# Shaping a helical minibinder against a topoisomerase repeat protein

A leucine in one of the target's loops lies where two helices of the starting binder, and the loop between them, meet the target's surface. The target is a topoisomerase C-terminal repeat-containing protein from Trichlorobacter lovleyi, possibly a single domain of it, and the binder is a helical design of 90 residues.

Target sequence: MSLKCPCCKEGQIEVREKNFFCENYVPEGGTEECNFILWRSDLEKFGRAKLTEEEAIKLIRGEQIELKGLKSKAGNKFDCRGELAEMVGLDEKKRWQVKFVFETERRVLGE

Starting binder sequence: NHRIRKLRKLLFQVAMLVFFEEVTDEKDLKRAKRLAKKLVRKYIGKYSKKVDRIIKKIEKILTKLYYAKEVKDYVKKLKEIDKLVDELAQ

Backbone model:
């Protein structure tokens, strides 16, 4: 399968048992280095099964996927869509992960 | 303005960290507030009492998100942050 990295836009995505990563991925690299890795277990803390290869392909291509039956930290169930995004953590480091997209949120922000 | 769109996106990410992800105690909440303040100062670039007041409002929203339980409350708080970002752009 041939997928272009959403980070560096040039590298091929490698498919592994636990993750998907760019061939140009540099662990602990600087801001100029490719940092794309996506874990199949990204959503397990929300009670969701591991990402399939088909789901990862959609995300990497910039498409949204349906996310149903997720659990918040308070244990409340919710549904939304997911998209791939490079997000900032409290340590100010950036990492790629699934970002939640809500219809109400999108309408407020996009309208 | 490109800078304002980027600030909005990053502040929404901070809100997500607070409600959904890695903010699990008061220490993490303080770190999230510091990050939000740092982001506003970086992307707005000007210093004023108006900017400081809006930073305080954002910090208060993050506290409310920390204690919020329902996703609908999270969505409402994102709308409030969006309006505050619009005020910063004026």

All structures here are modeled, and every verdict on binding is a prediction drawn from them rather than a measurement. Each step makes one edit to the running best, which at first is the starting design.

## Around the target's Leu90 and Leu109

The first step is L17R, in binder helix 1. The sequence containing it is predicted to bind the target more loosely. Leu17 rests against the target's Gly89 and Leu90. Arginine keeps the Gly89 contact and forms hydrogen bonds to Gln97 and the Val88 backbone, but it leaves Leu90 and brings its positive charge near the target's Arg95. The new bonds apparently do not repay the lost nonpolar contact and the repulsion, so Leu17 stays.

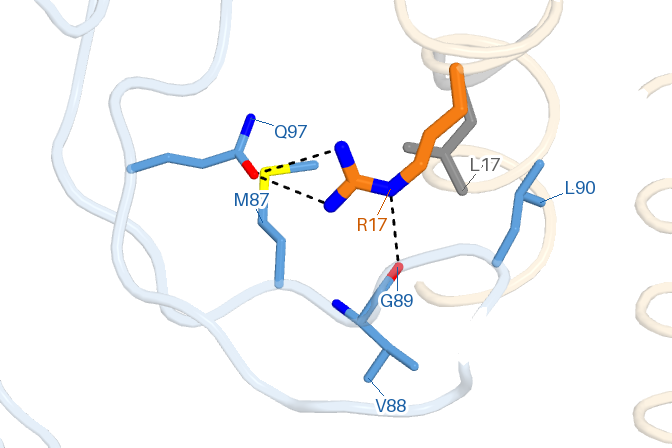
L17R beside target Val88, Gly89, Leu90 and Gln97, with the old side chain in gray, the new one in orange and the target's residues in blue. Each close-up shows one of several predicted models, with close polar atoms joined by dashes; the description keeps to bonds found in a majority of the models.

Next comes E22M, in the loop after helix 1. Versus the running best, this variant is probably the weaker binder. Glu22 lies against the target's Leu90, hydrogen-bonds to its backbone and forms a salt bridge with Arg95. Methionine cannot replace those polar interactions and finds no lasting contact of its own. Glu22 is retained.

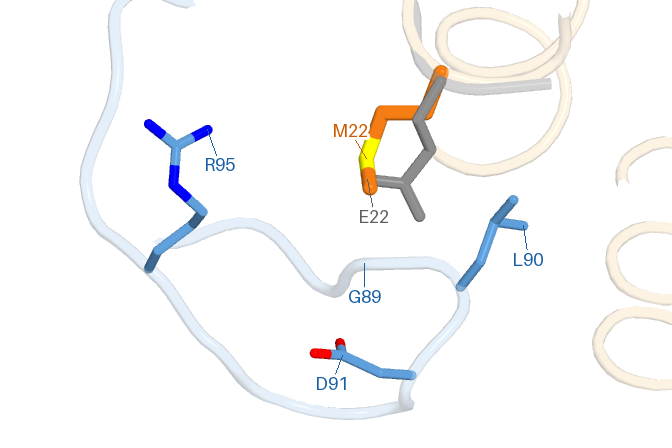
E22M with target Gly89, Leu90, Asp91 and Arg95.

F12K, in helix 1, likely makes the binder neither tighter nor looser. Phe12 leans on the target's Leu109, whereas lysine only grazes Glu105. That an aromatic ring can be given up so cheaply suggests its contact near the end of the target chain contributes little. The edit is not adopted.

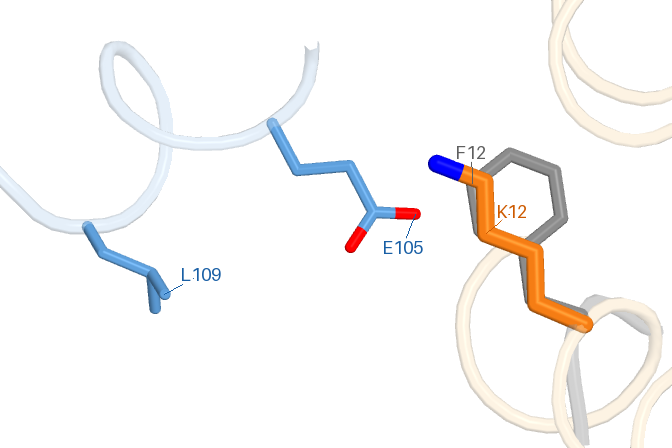
F12K with target Glu105 and Leu109.

## The target's strand and loop from Val88 to Leu90

The sequence containing L39F, an edit in helix 2, is predicted to bind more tightly. Leu39 has no consistent contact with the target, but phenylalanine reaches Val88. The larger ring probably bridges a gap and buries some of the valine's nonpolar surface. Binder Met16 loses its contact with target Lys99, but the balance is favorable, and this design becomes the running best.

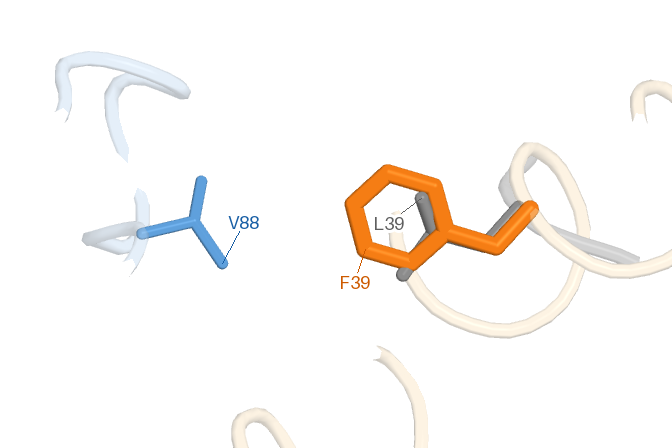
L39F with target Val88.

Versus this running best, the E22L variant is probably a far weaker binder. In the current model, the loop residue Glu22 touches the target's Gly89 and Leu90 and bonds to the Leu90 backbone. Leucine holds none of these contacts, and binder Arg31 also loses its hold on Leu90. With methionine and leucine both faring worse, the position seems to need a polar group despite its nonpolar neighbor. Glu22 remains.

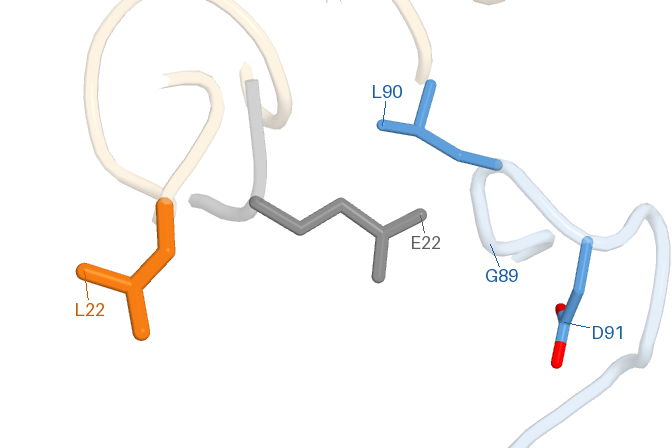
E22L with target Gly89, Leu90 and Asp91.

## The binder's amino terminus and helix 2

H2L, at the start of helix 1, likely leaves binding about as tight as in the running best. Neither histidine nor leucine makes a sustained contact with the target, so the added hydrophobic surface has nothing there to cover. His2 is kept.

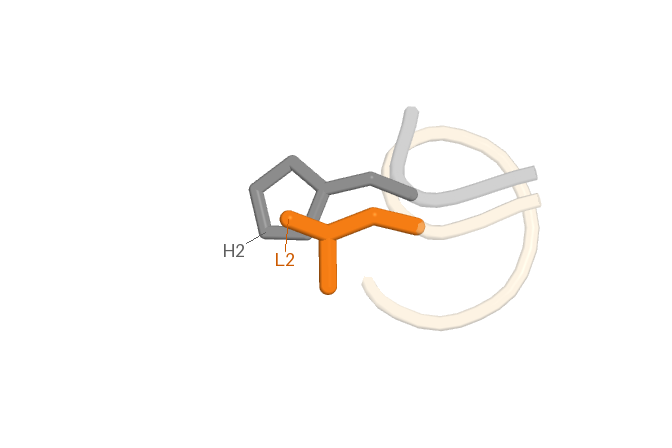
H2L, with no target residue near enough to be drawn.

The sequence containing R31K, in helix 2, is expected to bind with unchanged tightness. Arg31 lies against the target's Leu90 and donates a hydrogen bond to its backbone, while the shorter lysine merely brushes that residue. The bond appears dispensable, which suggests that its loss alone does not account for the cost of E22L. The running best keeps Arg31.

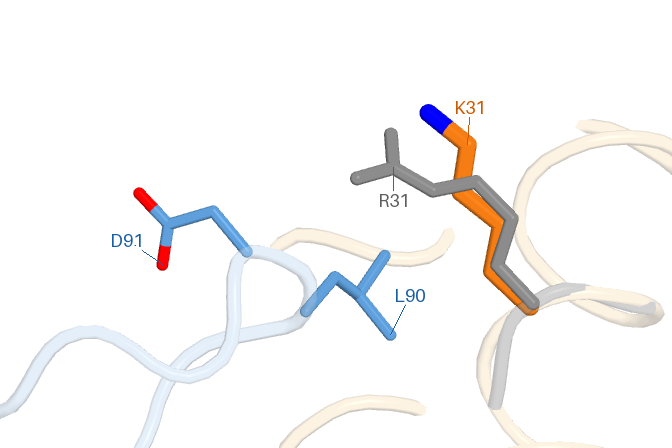
R31K with target Leu90 and Asp91.

## The target's strand face and aromatic patch

Versus the running best, the Q13D variant, altered in helix 1, is probably the stronger binder. Like glutamine, aspartate sits against the target's Met87 and Val88 and hydrogen-bonds to the Val88 backbone, and its charge adds a salt bridge with Lys99. Nearby, binder Lys9 gains a bond to the target's Glu86 backbone, and binder Leu10 meets Val88. The benefit may come from the charge, from a shorter side chain letting the helix settle closer, or from both. Q13D joins L39F in the running best.

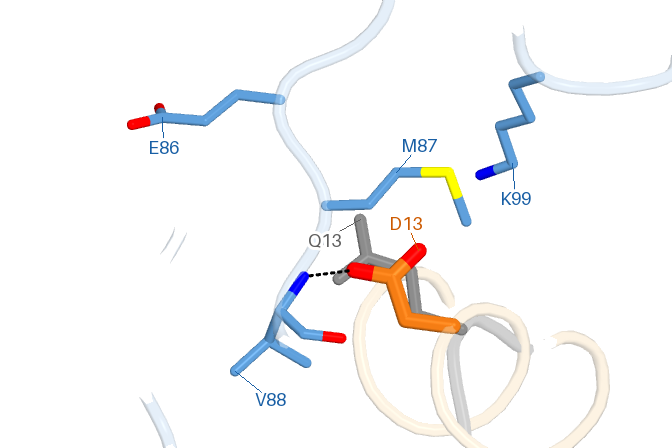
Q13D with target Glu86, Met87, Val88 and Lys99.

Y74E, in helix 4, likely makes the binder much looser than the running best. Tyr74 rests on the target's Phe102, as do binder Phe20, Val71 and Val75. Glutamate makes no stable contact in its place. Removing a ring from this hydrophobic cluster and setting a charge beside it plausibly explains the large penalty, and Tyr74 stays.

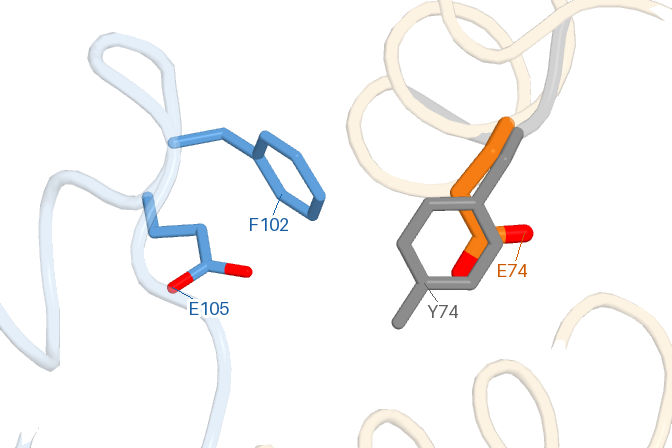
Y74E with target Phe102 and Glu105.

The sequence containing E70Q, in the loop before helix 4, is predicted to bind about as tightly as the running best. Glutamate and glutamine both only skim the target's Asn76, so the charge seems to have little role at this edge. The edit is set aside.

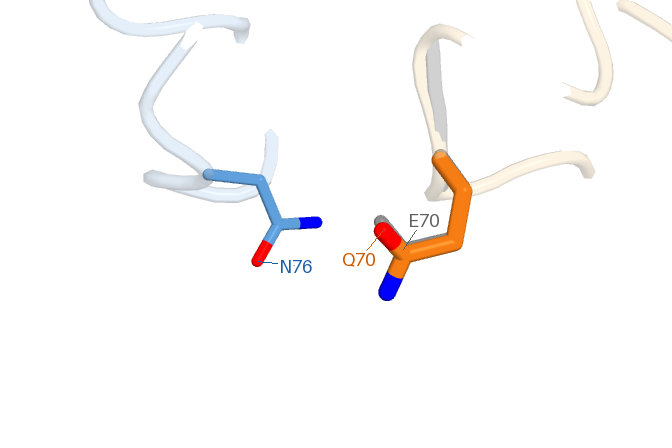
E70Q with target Asn76.

## Helix 1 along the target's Glu86 and Met87

Versus the running best, the M16N variant is probably the stronger binder. Met16, in helix 1, touches the target's Met87 and Phe100, and asparagine keeps only Met87. Binder Glu21, however, now nestles against the target's Lys45 and Phe46. A small polar side chain may let the end of the helix seat better, although the contacts do not establish this. M16N is carried forward with Q13D/L39F.

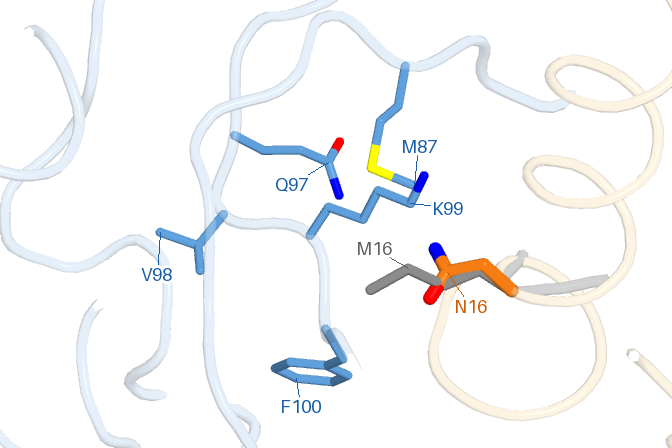
M16N with target Met87, Gln97, Lys99 and Phe100.

K9E, earlier in the same helix, likely gives neither a tighter nor a looser binder. The lysine's hydrogen bond to the target's Glu86 backbone disappears, and glutamate makes no regular contact. That bond, which appeared with Q13D, is therefore unlikely to be the main source of the earlier gain. Lys9 is left in place.

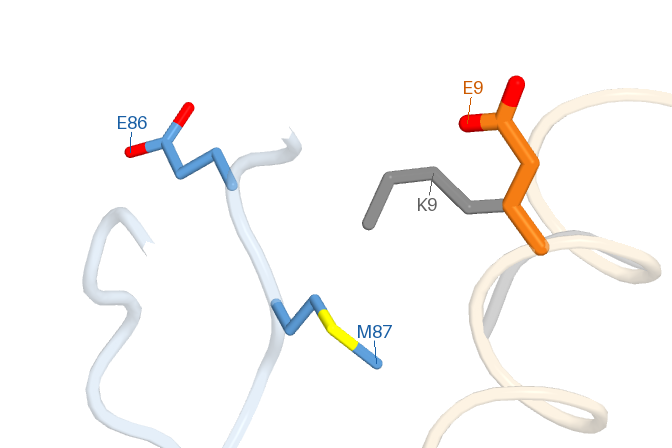
K9E with target Glu86 and Met87.

## The rim of the target's Leu90 loop

The sequence containing D28K, in helix 2, is predicted to bind with much the same tightness. Aspartate and lysine both lie against the target's Leu90, and in the variant binder Leu35 touches it as well. Tolerance of opposite charges suggests that this contact depends little on the tip of the side chain. The running best retains Asp28.

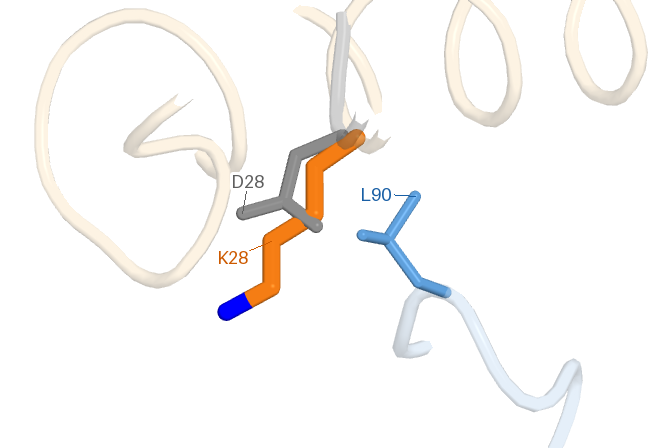
D28K with target Leu90.

Versus the running best, the V23Q variant, changed in the loop after helix 1, is probably the weaker binder. Val23 touches the target's Leu90, and its backbone hydrogen-bonds to Lys73. Glutamine loses both interactions and only just reaches Lys73, while binder Glu21 loses its close fit against Lys45 and Phe46. An unfavorable approach of binder Lys6 to target Lys94 also vanishes, evidently without compensating. The compact valine probably helps position the loop, and it stays.

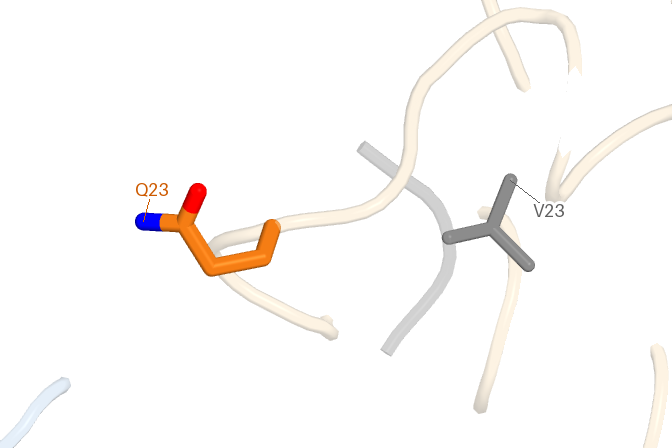
V23Q, with the old binder laid onto the new pose and no target residue near enough to be drawn.

## Helix 1 beside the target's Phe46 and Phe100

N16I likely makes the binder looser than the running best. Isoleucine keeps the contact with the target's Met87 and adds Lys99, but binder Glu21 no longer touches Phe46. Both methionine and isoleucine thus reach more of the target than asparagine does and still fare worse. Their nonpolar bulk may hinder the seating of neighboring residues. Asn16 is retained.

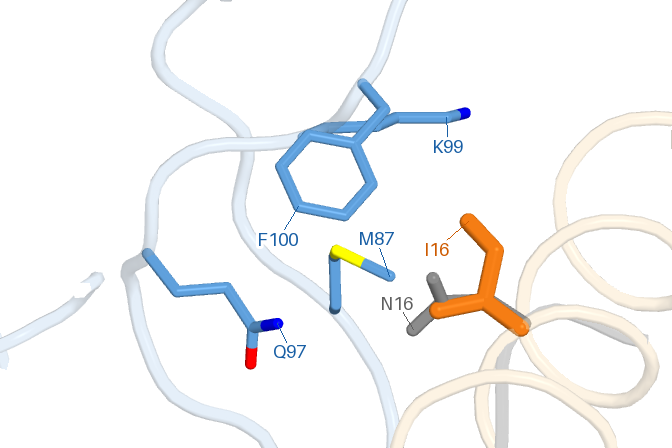
N16I with target Met87, Gln97, Lys99 and Phe100.

The sequence containing F20Q, at the end of helix 1, is predicted to bind far more loosely. Phe20 sits among the target's Phe46, Phe78, Phe100 and Phe102. Glutamine stays against Phe46 and Phe100, and it hydrogen-bonds to Gln97 and, through its backbone, to Lys45, but it leaves Phe78 and Phe102. Binder Phe19 now meets Phe78 and Phe100, while Val18 loses its backbone bond to target Lys73 and Glu21 its salt bridge with Lys45. The new contacts seem a poor substitute for a ring within an aromatic pocket, and Phe20 stays.

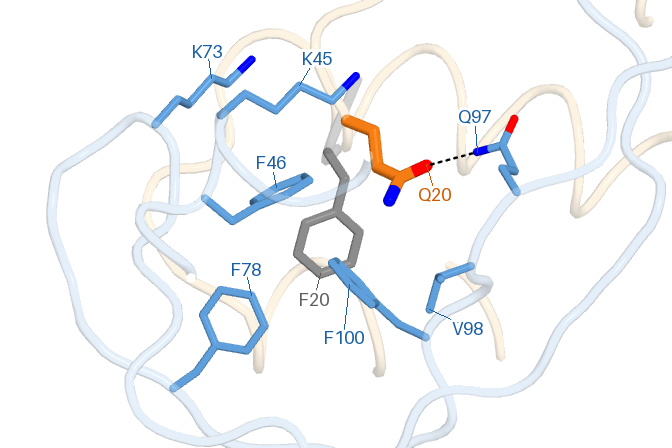
F20Q with target Lys45, Phe46, Phe78, Gln97 and Phe100.

## The whole interface

The best design overall is Q13D/M16N/L39F. It is predicted to bind far more tightly than the starting design, and its interface is modeled with confidence.

Final binder sequence: NHRIRKLRKLLFDVANLVFFEEVTDEKDLKRAKRLAKKFVRKYIGKYSKKVDRIIKKIEKILTKLYYAKEVKDYVKKLKEIDKLVDELAQ

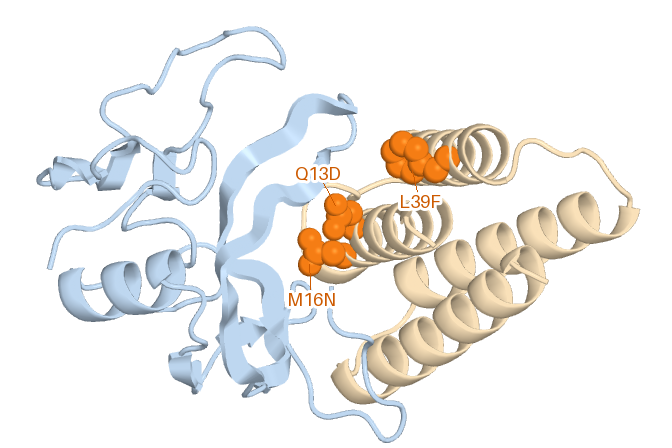
The final complex, with the target in pale blue, the binder in pale orange and the side chains changed by Q13D/M16N/L39F as orange spheres.

The predictions favor a binder that covers two nonpolar regions of this target. The patch formed by the target's Phe46, Phe78, Phe100 and Phe102 is best served by the binder's aromatic Phe20 and Tyr74, with Val71 and Val75 alongside. The stretch from the target's Val88 to Leu90 suits a large ring at binder position 39 and aliphatic side chains at 17 and 23.

Polar residues are favored at particular binder positions: glutamate at 22, bonded to the target's Leu90 backbone, aspartate at 13, bonded to the Val88 backbone, and the small asparagine at 16. The Asp13 salt bridge with target Lys99 is absent from the final model, so it is a less certain requirement. Binder positions 2, 9, 12, 28, 31 and 70 each tolerate the one substitution tried.

The predictions argue most strongly against replacing the binder's Phe20 or Tyr74 with a polar side chain, or its Glu22 with a nonpolar one. They also disfavor nonpolar bulk at position 16, a longer polar residue at 23, and a positive charge at 17, close to the target's Arg95.